Q: What is the target, and where does the antibody sit on it?

A: It is a DUF503 domain-containing protein from Thermotogota. The site spans helices, strands and loops, mixing charged side chains with hydrophobic ones. Every structure and outcome here is computed, and none rests on measured binding.

Q: These are the sequences, numbered sequentially along each chain rather than by an antibody scheme.

Target: MNIGVVNLRVRLFGVRSLKEKRGILRRLMNDLRKKYNISISEVGAHDSKNFFEIGIAMVNTDKAFIEKVFDAIIDYLELYPGMEVEEAEREVW

Starting Fv: VH: QVQLVQSGAEVKKPGASVKVSCKASGYTFTTYTIHWVRQAPGQGLEWVGWIKPYNGKTFYAQKFRGRVTMTRDTSISTAYMELSRLRSDDTAVYYCARPVPLRHLPSVVLDPWGRGTLVTVSS VL: QAVLTQPPSVSGAPGQRVTISCTGSSSNIGDDDYVHWYQQLPGTAPKLLIYENNERPSGVPDRFSGSKSGTSASLAITGLQAEDEADYYCQSVDTDLHAVVFGGGTQLTVL

Here is the predicted structure of the unmutated complex.
């Protein structure tokens, strides 16, 4: 059994309020939960409209598959306008 | 007003390369992604990829990987797309486009578009 | 080959209603995905017509409308006018390809 975790720090541009950020983030996390078999939560930068930080965890028998899912999630975020994944810290064991 | 002004038409021979430019104005260039989309004569729209001007990150559609290179020069608010080893079926209008800024939900909506750059590849 | 499927052409008489379909899959037109529509007049760049399934940008007449059901979307044009003669493209994001994907385009002819 392998366990993967990744912390992502994401910069947001053009967001005008914390309420707007939280709406964007709630929708995004819900979309990712539906797409992937993961646990996901906001884990930092709660009071910033310019950033969000999310933590993601999953289990699988295939370590390479976990890495591919994390890469896919980063690619998903990078497609959206006004987002930039600045930091991605991951461990799989 | 947001504008994307593209370089002029190009005529190339097979095997050559072409570099198309897209100069942005009316917003902070480094804030939003630039997408490239092409359209062969009488054909539909085909997404080529994107570049993030902030850090130069790129993502290319699978069909173009190995032949396309996207770059930018932030000092002149200009994105570039270079396509190498040109073939006759690369003849197309090449558009740059910017996504609509985030509002309520993340989405990829392209507005505005440049007027396009015709690239003709013929022997 | 376009990822999203559109009819190659549709036609209608002035004043009539036409619809243009856009068919995809759960990876690009699923329950939580967004479909956008572009109008392309001859010799011009595409112009945003409908975004996020059913929203109209400022300046687009309310006779243009969009909808989404299942893995399909539809553009409806009521009160058809000669100036509506154009090519129409649907567009979404495919989360398996990590890509922007377009329909093959639909040529609208006003009879």
């Amino acid at each position: 059994m392998n366990i993967g975790v990744v912390n992502l720090r994401v910069r947001l541009f053009g967001v005008r309020s914390l309420k707007e950020k939280r709406g964007i983030l709630r929708r995004l996390m819900n979309d990712l939960r539906k797409k992937y078999n993961i646990s996901i939560s906001e884990v930092g930068a709660h009071d910033s409209k310019n950033f969000f930080e999310i933590g993601i965890a999953m289990v699988n028998t295939d370590k390479a598959f976990i890495e591919k899912v994390f890469d896919a999630i980063i690619d998903y975020l990078e497609l959206y306008p006004g987002m930039e994944v600045e930091e991605a810290e991951r461990e799989v064991w | 007003q947001v504008q994307l002004v593209q370089s002029g038409a190009e005529v190339k021979k097979p095997g050559a390369s072409v570099k198309v430019s897209c100069k942005a104005s009316g917003y902070t260039f480094t804030t939003y992604t630039i997408h490239w989309v092409r359209q062969a004569p009488g054909q539909g729209l085909e997404w080529v990829g994107w570049i993030k001007p902030y850090n130069g990150k790129t993502f290319y559609a699978q069909k173009f990987r190995g032949r396309v290179t996207m770059t930018r020069d932030t000092s002149i608010s200009t994105a570039y797309m270079e396509l190498s080893r040109l073939r006759s079926d690369d003849t197309a209008v090449y558009y740059c486009a910017r996504p609509v800024p985030l509002r309520h939900l993340p989405s990829v909506v392209l507005d505005p578009w440049g007027r396009g750059t015709l690239v003709t590849v013929s022997s | 080959q376009a990822v999203l499927t559109q009819p190659p052409s549709v036609s209608g008489a002035p004043g009539q209603r036409v619809t243009i379909s856009c068919t995809g899959s759960s990876s690009n037109i699923g329950d939580d995905d967004y479909v956008h529509w572009y109008q392309q007049l001859p010799g011009t760049a595409p112009k945003l017509l409908i975004y996020e399934n059913n929203e109209r940008p400022s300046g687009v007449p309310d006779r243009f409308s969009g909808s989404k059901s299942g893995t399909s979307a539809s553009l409806a044009i009521t009160g058809l006018q000669a100036e509506d003669e154009a090519d129409y493209y649907c567009q979404s994001v495919d989360t398996d390809l990590h890509a922007v994907v377009f329909g093959g385009g639909t040529q609208l002819t006003v009879l």

Take heavy-chain Y32A, L105V and P106S. Tyr32 rests on target Pro81 and Gly82, Leu105 grazes target Arg27, and Pro106 meets target Tyr80. True or false: mutant and parent bind about equally?

A: False; predicted binding is worse, so the starting design remains the parent, meaning the best so far. No reliable pose emerges. Losing two rings against the target's Tyr80–Gly82 loop may be responsible, but the mutations cannot be separated.

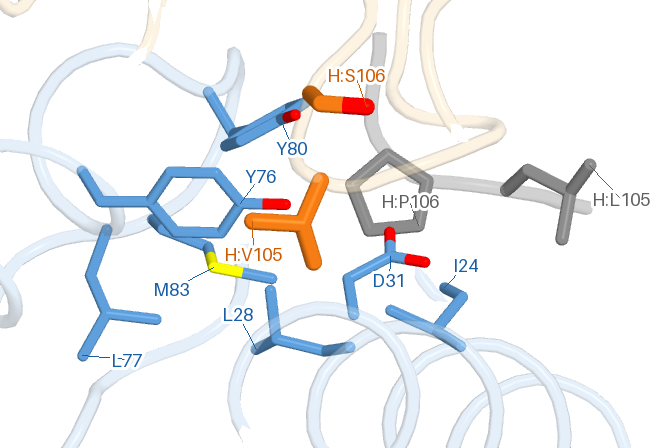
Heavy-chain L105V and P106S are overlaid on the parent's pose near target Leu28 and Tyr80, with old side chains gray, new ones orange and target residues blue. Only one of the repeated predictions is pictured each time, with dashes for its possible hydrogen bonds; a bond that most other predictions lack is treated as absent in the text.

Q: In heavy-chain L102P, L105P and P106G, the old residues touch target Ile24, Arg27 (faintly) and Tyr80, respectively. Does binding improve?

A: No, predicted binding is on a par, and the parent stays. Heavy-chain Pro102 meets target Pro81, while heavy-chain Pro105 lies against target Leu28, Asp31 and Tyr76. That may compensate for heavy-chain Gly106, which only brushes target Tyr76.

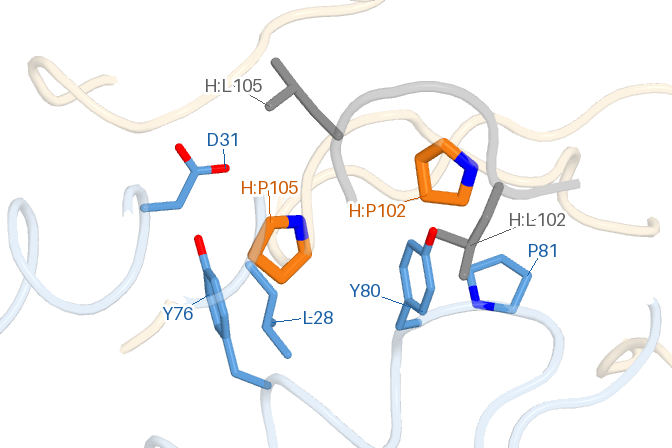
Heavy-chain L105P and L102P appear near target Leu28, Tyr76 and Pro81, with the parent overlaid on the new pose.

Q: Light-chain D33Q replaces a residue with no lasting target contact. Would it bind better or worse?

A: Neither; the prediction is about the same. Glutamine finds no steady partner either, which probably explains it. The parent stays.

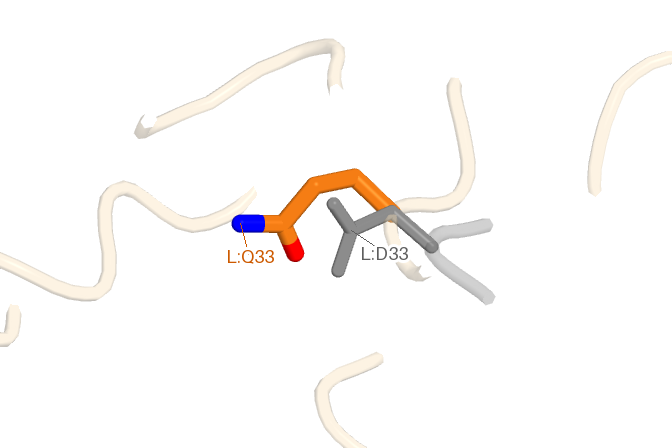
Light-chain D33Q is shown with no target residue near enough to draw.

Q: Heavy-chain Leu105 skims target Arg27, and light-chain Thr95 sits against target Lys35 and Tyr76. Is L105V with T95H worth pursuing?

A: Yes, it is predicted to bind far better and becomes the parent. Light-chain His95 keeps the same partners. In the heavy chain, Val105 has no steady contact, Pro106 gains target Arg27, and Trp50 loses target Leu79. The smaller valine may let its loop settle differently, but neither mutation can be credited alone.

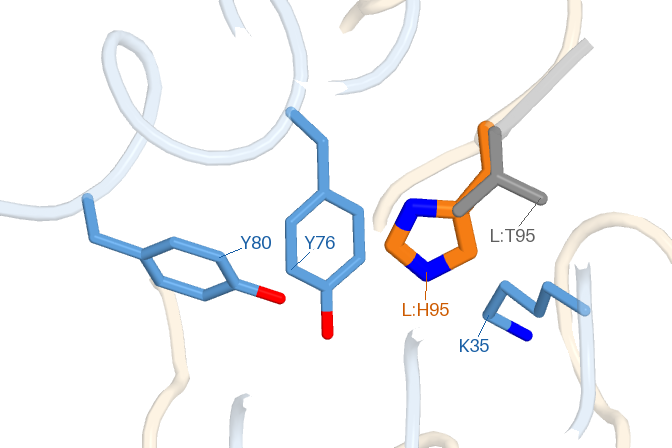
Light-chain T95H is shown beside target Lys35, Tyr76 and Tyr80.

Q: Consider heavy-chain H104M with light-chain D32Y and H98K. His104 grazes target Gly23 and Ile24, Asp32 salt-bridges target Lys34 near target Asp31, and His98 touches target Ala72 and Asp75. Is binding up, down or flat?

A: Down, by prediction, so the parent stays. Heavy-chain Met104 meets target Gly23. Light-chain Lys98 gains a salt bridge to target Asp75 but leaves Ala72, while light-chain Tyr32 touches target Lys34 without pairing charges. The new bridge apparently fails to repay the losses.

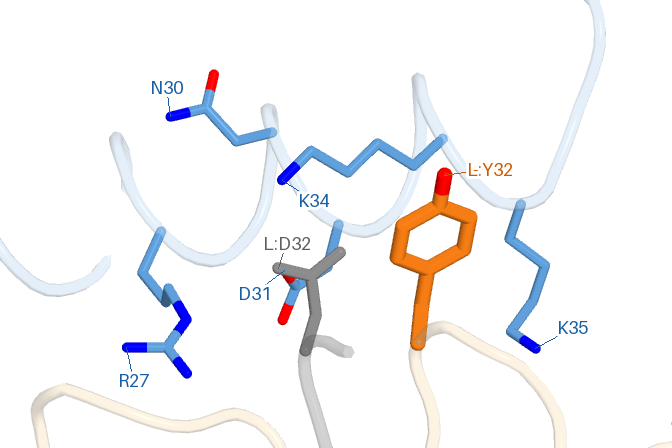
Light-chain D32Y is shown near target Asp31, Lys34 and Lys35.

Q: Heavy-chain Lys52 hydrogen-bonds to the target backbone at Glu78 and Met83 and salt-bridges target Glu78 and Glu84. Heavy-chain Arg103 bonds to target Gly14's backbone, beside like-charged Arg16. True or false: K52G with R103W binds about like the parent?

A: False; it is predicted to bind far worse and is dropped. Its pose is uncertain. Glycine cannot supply lysine's charge or side-chain bonds, a likely cost, though the bulky tryptophan may contribute.

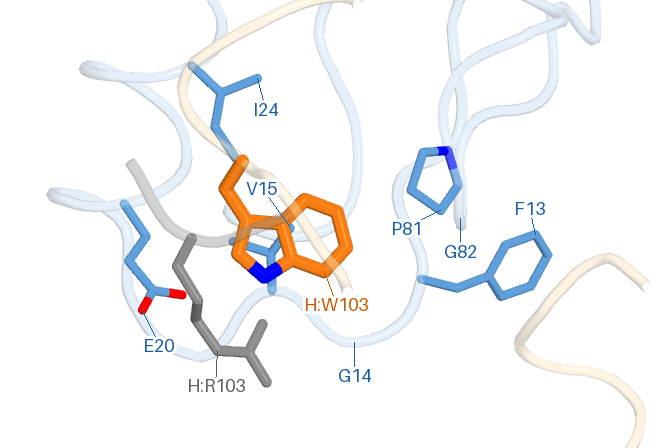
Heavy-chain R103W is overlaid on the parent's pose near target Phe13, Gly14 and Ile24.

Q: Heavy-chain Asn55 hydrogen-bonds to target Glu84. Does N55D improve binding?

A: No, predicted binding declines sharply, and the parent stays. There is no dependable pose, but replacing a hydrogen-bond donor with a negative charge probably repels the glutamate.

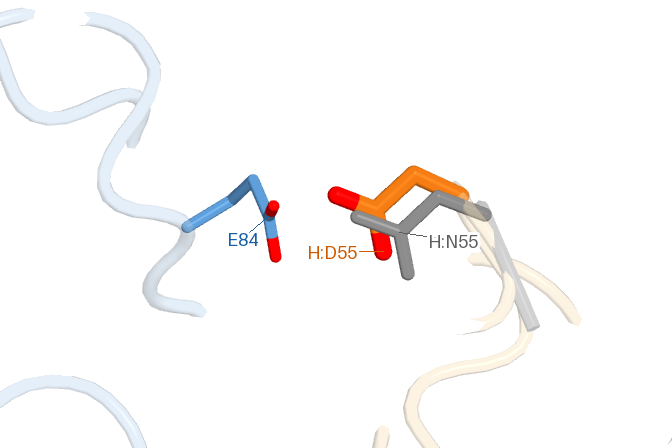
Heavy-chain N55D is shown beside target Glu84.

Q: Would heavy-chain N55S, at that same contact with target Glu84, bind better or worse?

A: Better, in the prediction, and it becomes the parent. Serine keeps the hydrogen bond. Heavy-chain Lys57 gains a bond to target Val85's backbone, while heavy-chain Lys52 trades its salt bridge with target Glu84 for packing. A shorter neutral side chain may let this loop fit the target strand more closely.

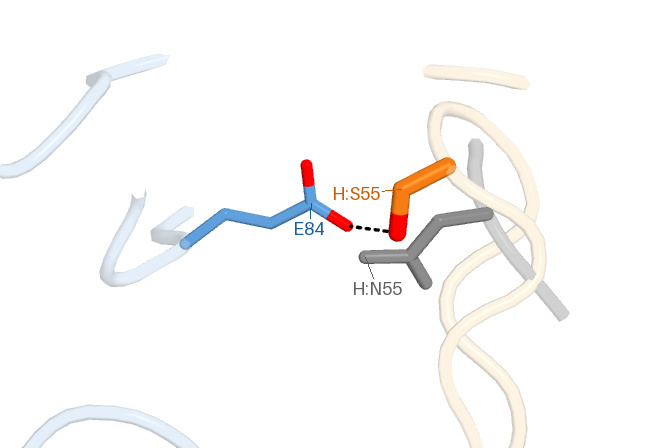
Heavy-chain N55S is shown beside target Glu84.

Q: In the heavy chain, Tyr54 lies on target Arg11 and Phe13, Phe59 brushes target Asp75, and Pro99 meets target Pro81. Is combining Y54W, F59W and P99S worthwhile?

A: No, predicted binding is far worse, so it is dropped. No convincing pose results. Two larger rings might crowd the interface, or serine might suit the nonpolar target proline poorly.

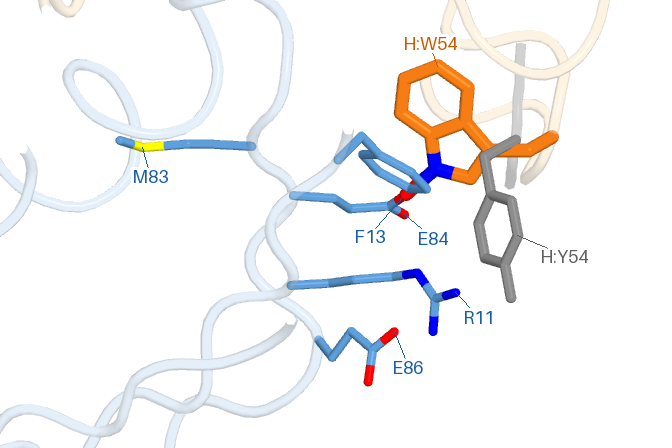
Heavy-chain Y54W is shown near target Arg11, Phe13 and Glu84.

Q: Take heavy-chain P99A with light-chain H95T and A99G. The proline touches target Pro81, the histidine now only grazes target Lys35, Tyr36 and Ala72, and the light-chain alanine has no steady partner. Up, down or flat?

A: Predicted binding is up, making this the parent. Heavy-chain Ala99 keeps target Pro81, light-chain Thr95 rests on target Lys35 and Tyr76, and light-chain Gly99 brushes target Leu79. Heavy-chain Lys52 gains a bond to target Tyr80's backbone but loses its bridge to target Glu78. Smaller side chains may seat better together, and histidine is evidently dispensable here.

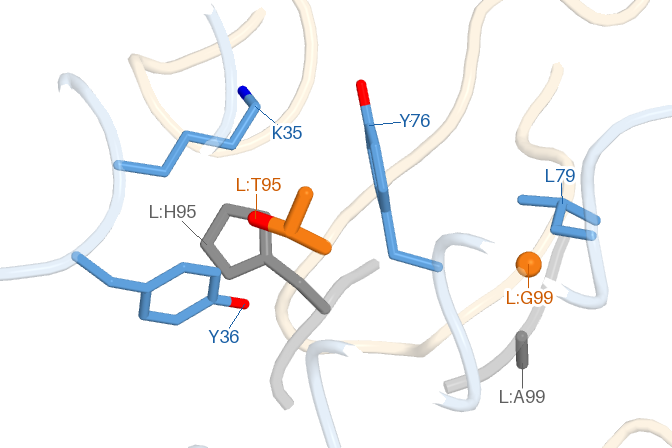
Light-chain H95T and A99G are shown near target Lys35, Tyr76 and Leu79.

Q: Heavy-chain Pro101 also leans on target Pro81. True or false: P101S and the parent bind about equally?

A: True, as modelled, and the parent stays. Serine touches target Tyr80 and Pro81, while light-chain Thr95 loses target Tyr76, perhaps an even trade.

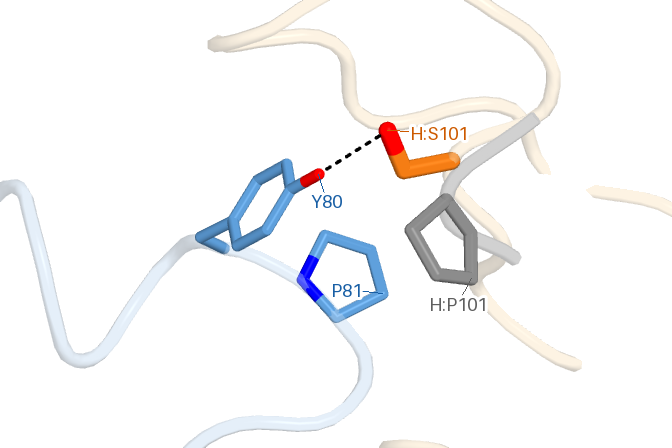
Heavy-chain P101S is shown beside target Tyr80 and Pro81.

Q: Heavy-chain Thr31 touches target Phe13. Light-chain His98 touches target Ala72 and hydrogen-bonds to target Asp75. Does T31L with H98L improve binding?

A: No, predicted binding declines, so neither is kept. Heavy-chain Leu31 retains target Phe13. Light-chain Leu98 contacts target Asp75 and Tyr76, but its side chain cannot hydrogen-bond, a plausible cost that this pair does not isolate.

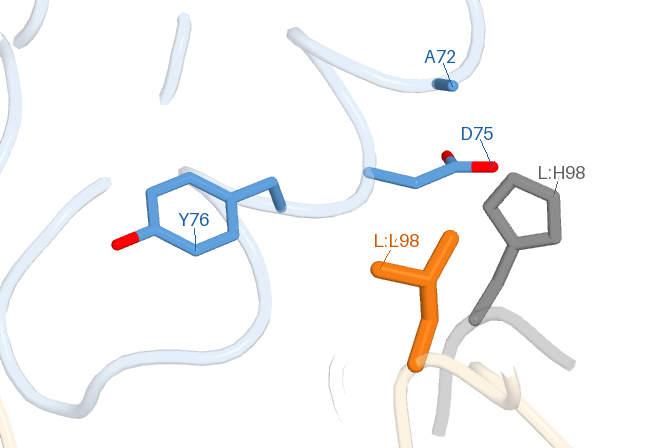
Light-chain H98L is shown near target Ala72, Asp75 and Tyr76.

Q: Would heavy-chain T31D alone, at that contact with target Phe13, bind better or worse?

A: Worse than the parent, by prediction, so threonine stays. The contact persists, but a charge may sit poorly against the aromatic ring. Light-chain His98 also loses its bond to target Asp75.

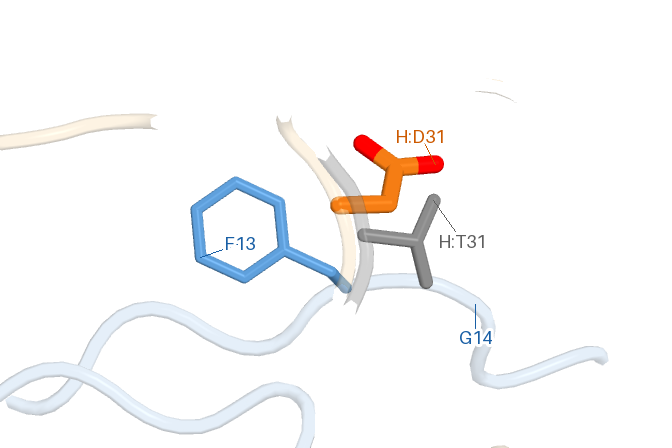
Heavy-chain T31D is shown beside target Phe13 and Gly14.

Q: Heavy-chain Lys57 salt-bridges target Glu78 and bonds to target Val85's backbone. Is K57I worth pursuing?

A: No, it is expected to bind far worse, and lysine stays. Isoleucine only skims target Glu78, and losing both polar interactions probably explains the drop.

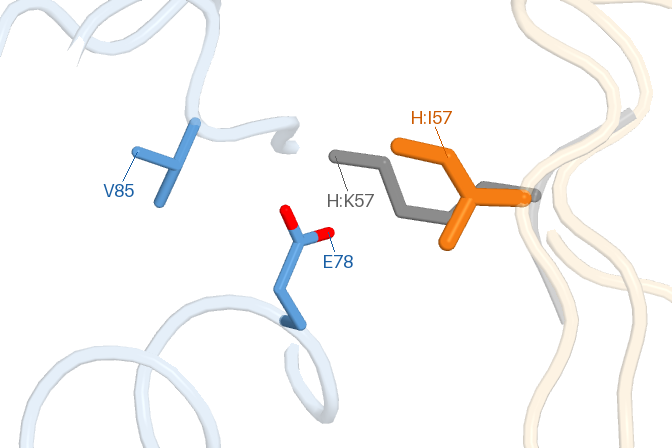
Heavy-chain K57I is shown near target Glu78 and Val85.

Q: Heavy-chain T31N, S55K and F59N replace residues that respectively touch target Phe13, hydrogen-bond to target Glu84 and graze target Asp75. Up, down or flat?

A: Predicted binding is far down, and the parent stays. In the heavy chain, Asn31 keeps target Phe13, Asn59 has no steady contact, and Lys55 leaves target Glu84 for a salt bridge with target Glu86. The lost hydrogen bond may matter, though the causes are entangled.

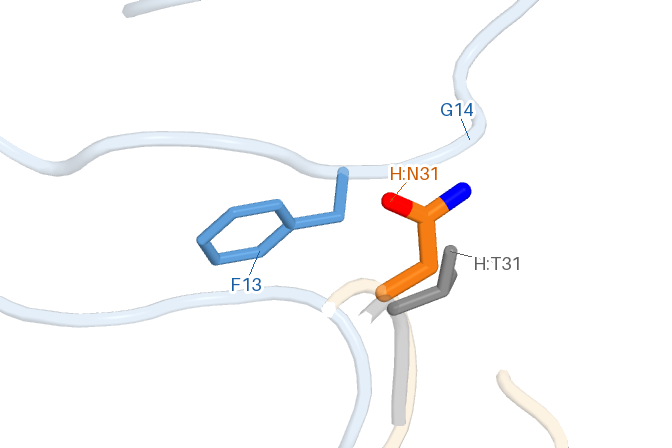
Heavy-chain T31N is shown beside target Phe13 and Gly14.

Q: Heavy-chain S55D and P101Y alter the hydrogen bond to target Glu84 and the contact with target Pro81. True or false: binding matches the parent's?

A: False; it is predicted to be far worse, so neither is kept. Heavy-chain Tyr101 still touches target Pro81, while heavy-chain Asp55 presses against like-charged target Glu84. Repulsion would agree with N55D, though tyrosine's bulk could also hurt.

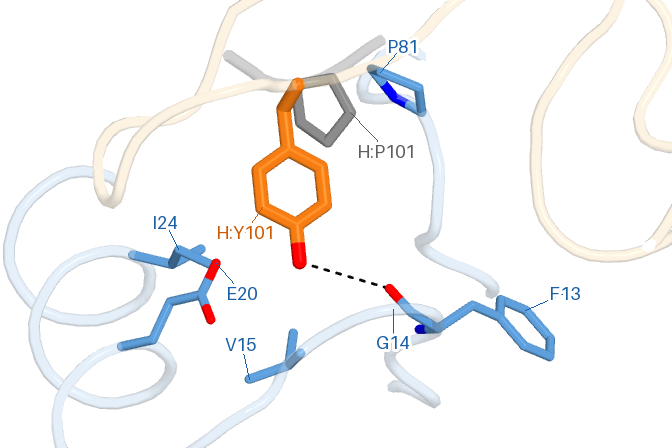
Heavy-chain P101Y is shown near target Phe13, Ile24 and Pro81.

Q: Which design ranks best overall?

A: The one carrying heavy-chain N55S, P99A and L105V with light-chain A99G. It is predicted to bind far better than the start, with a confidently modelled interface.

Its sequence: VH: QVQLVQSGAEVKKPGASVKVSCKASGYTFTTYTIHWVRQAPGQGLEWVGWIKPYSGKTFYAQKFRGRVTMTRDTSISTAYMELSRLRSDDTAVYYCARAVPLRHVPSVVLDPWGRGTLVTVSS VL: QAVLTQPPSVSGAPGQRVTISCTGSSSNIGDDDYVHWYQQLPGTAPKLLIYENNERPSGVPDRFSGSKSGTSASLAITGLQAEDEADYYCQSVDTDLHGVVFGGGTQLTVL

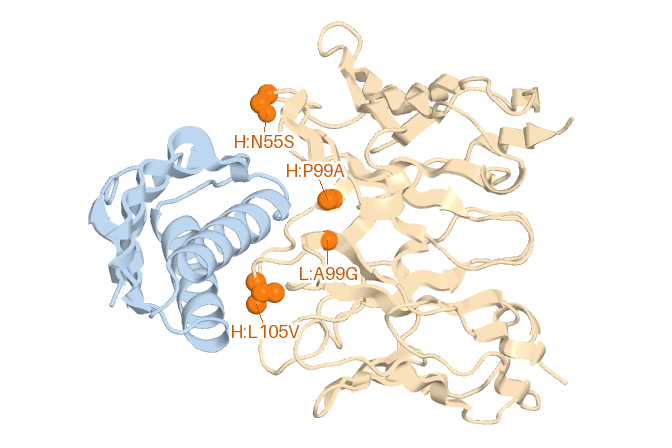
The whole final complex shows the target in pale blue and the binder in pale orange, with side chains that differ from the start as orange spheres.

Q: What does this target want from a binder?

A: The predictions most clearly favor polar partners around target Glu78 and Glu84: lysine at heavy-chain 57, probably also at 52, and a small neutral hydrogen-bond donor such as serine at 55.

Around target Leu79, Tyr80 and Pro81, they favor mostly nonpolar packing, supplied by heavy-chain Trp50, Ala99, Pro101, Pro106 and Val108, with serine tolerated at 101. Heavy-chain Thr31 and Tyr54 cover target Phe13. Light-chain Asp32, Thr95 and His98 meet target Lys34, Lys35 and Asp75, respectively, though their support comes from combined mutations.

They disfavor aspartate at heavy-chain 31 or 55 and isoleucine at heavy-chain 57. Less certainly, they also argue against adding bulky aromatic side chains at the interface.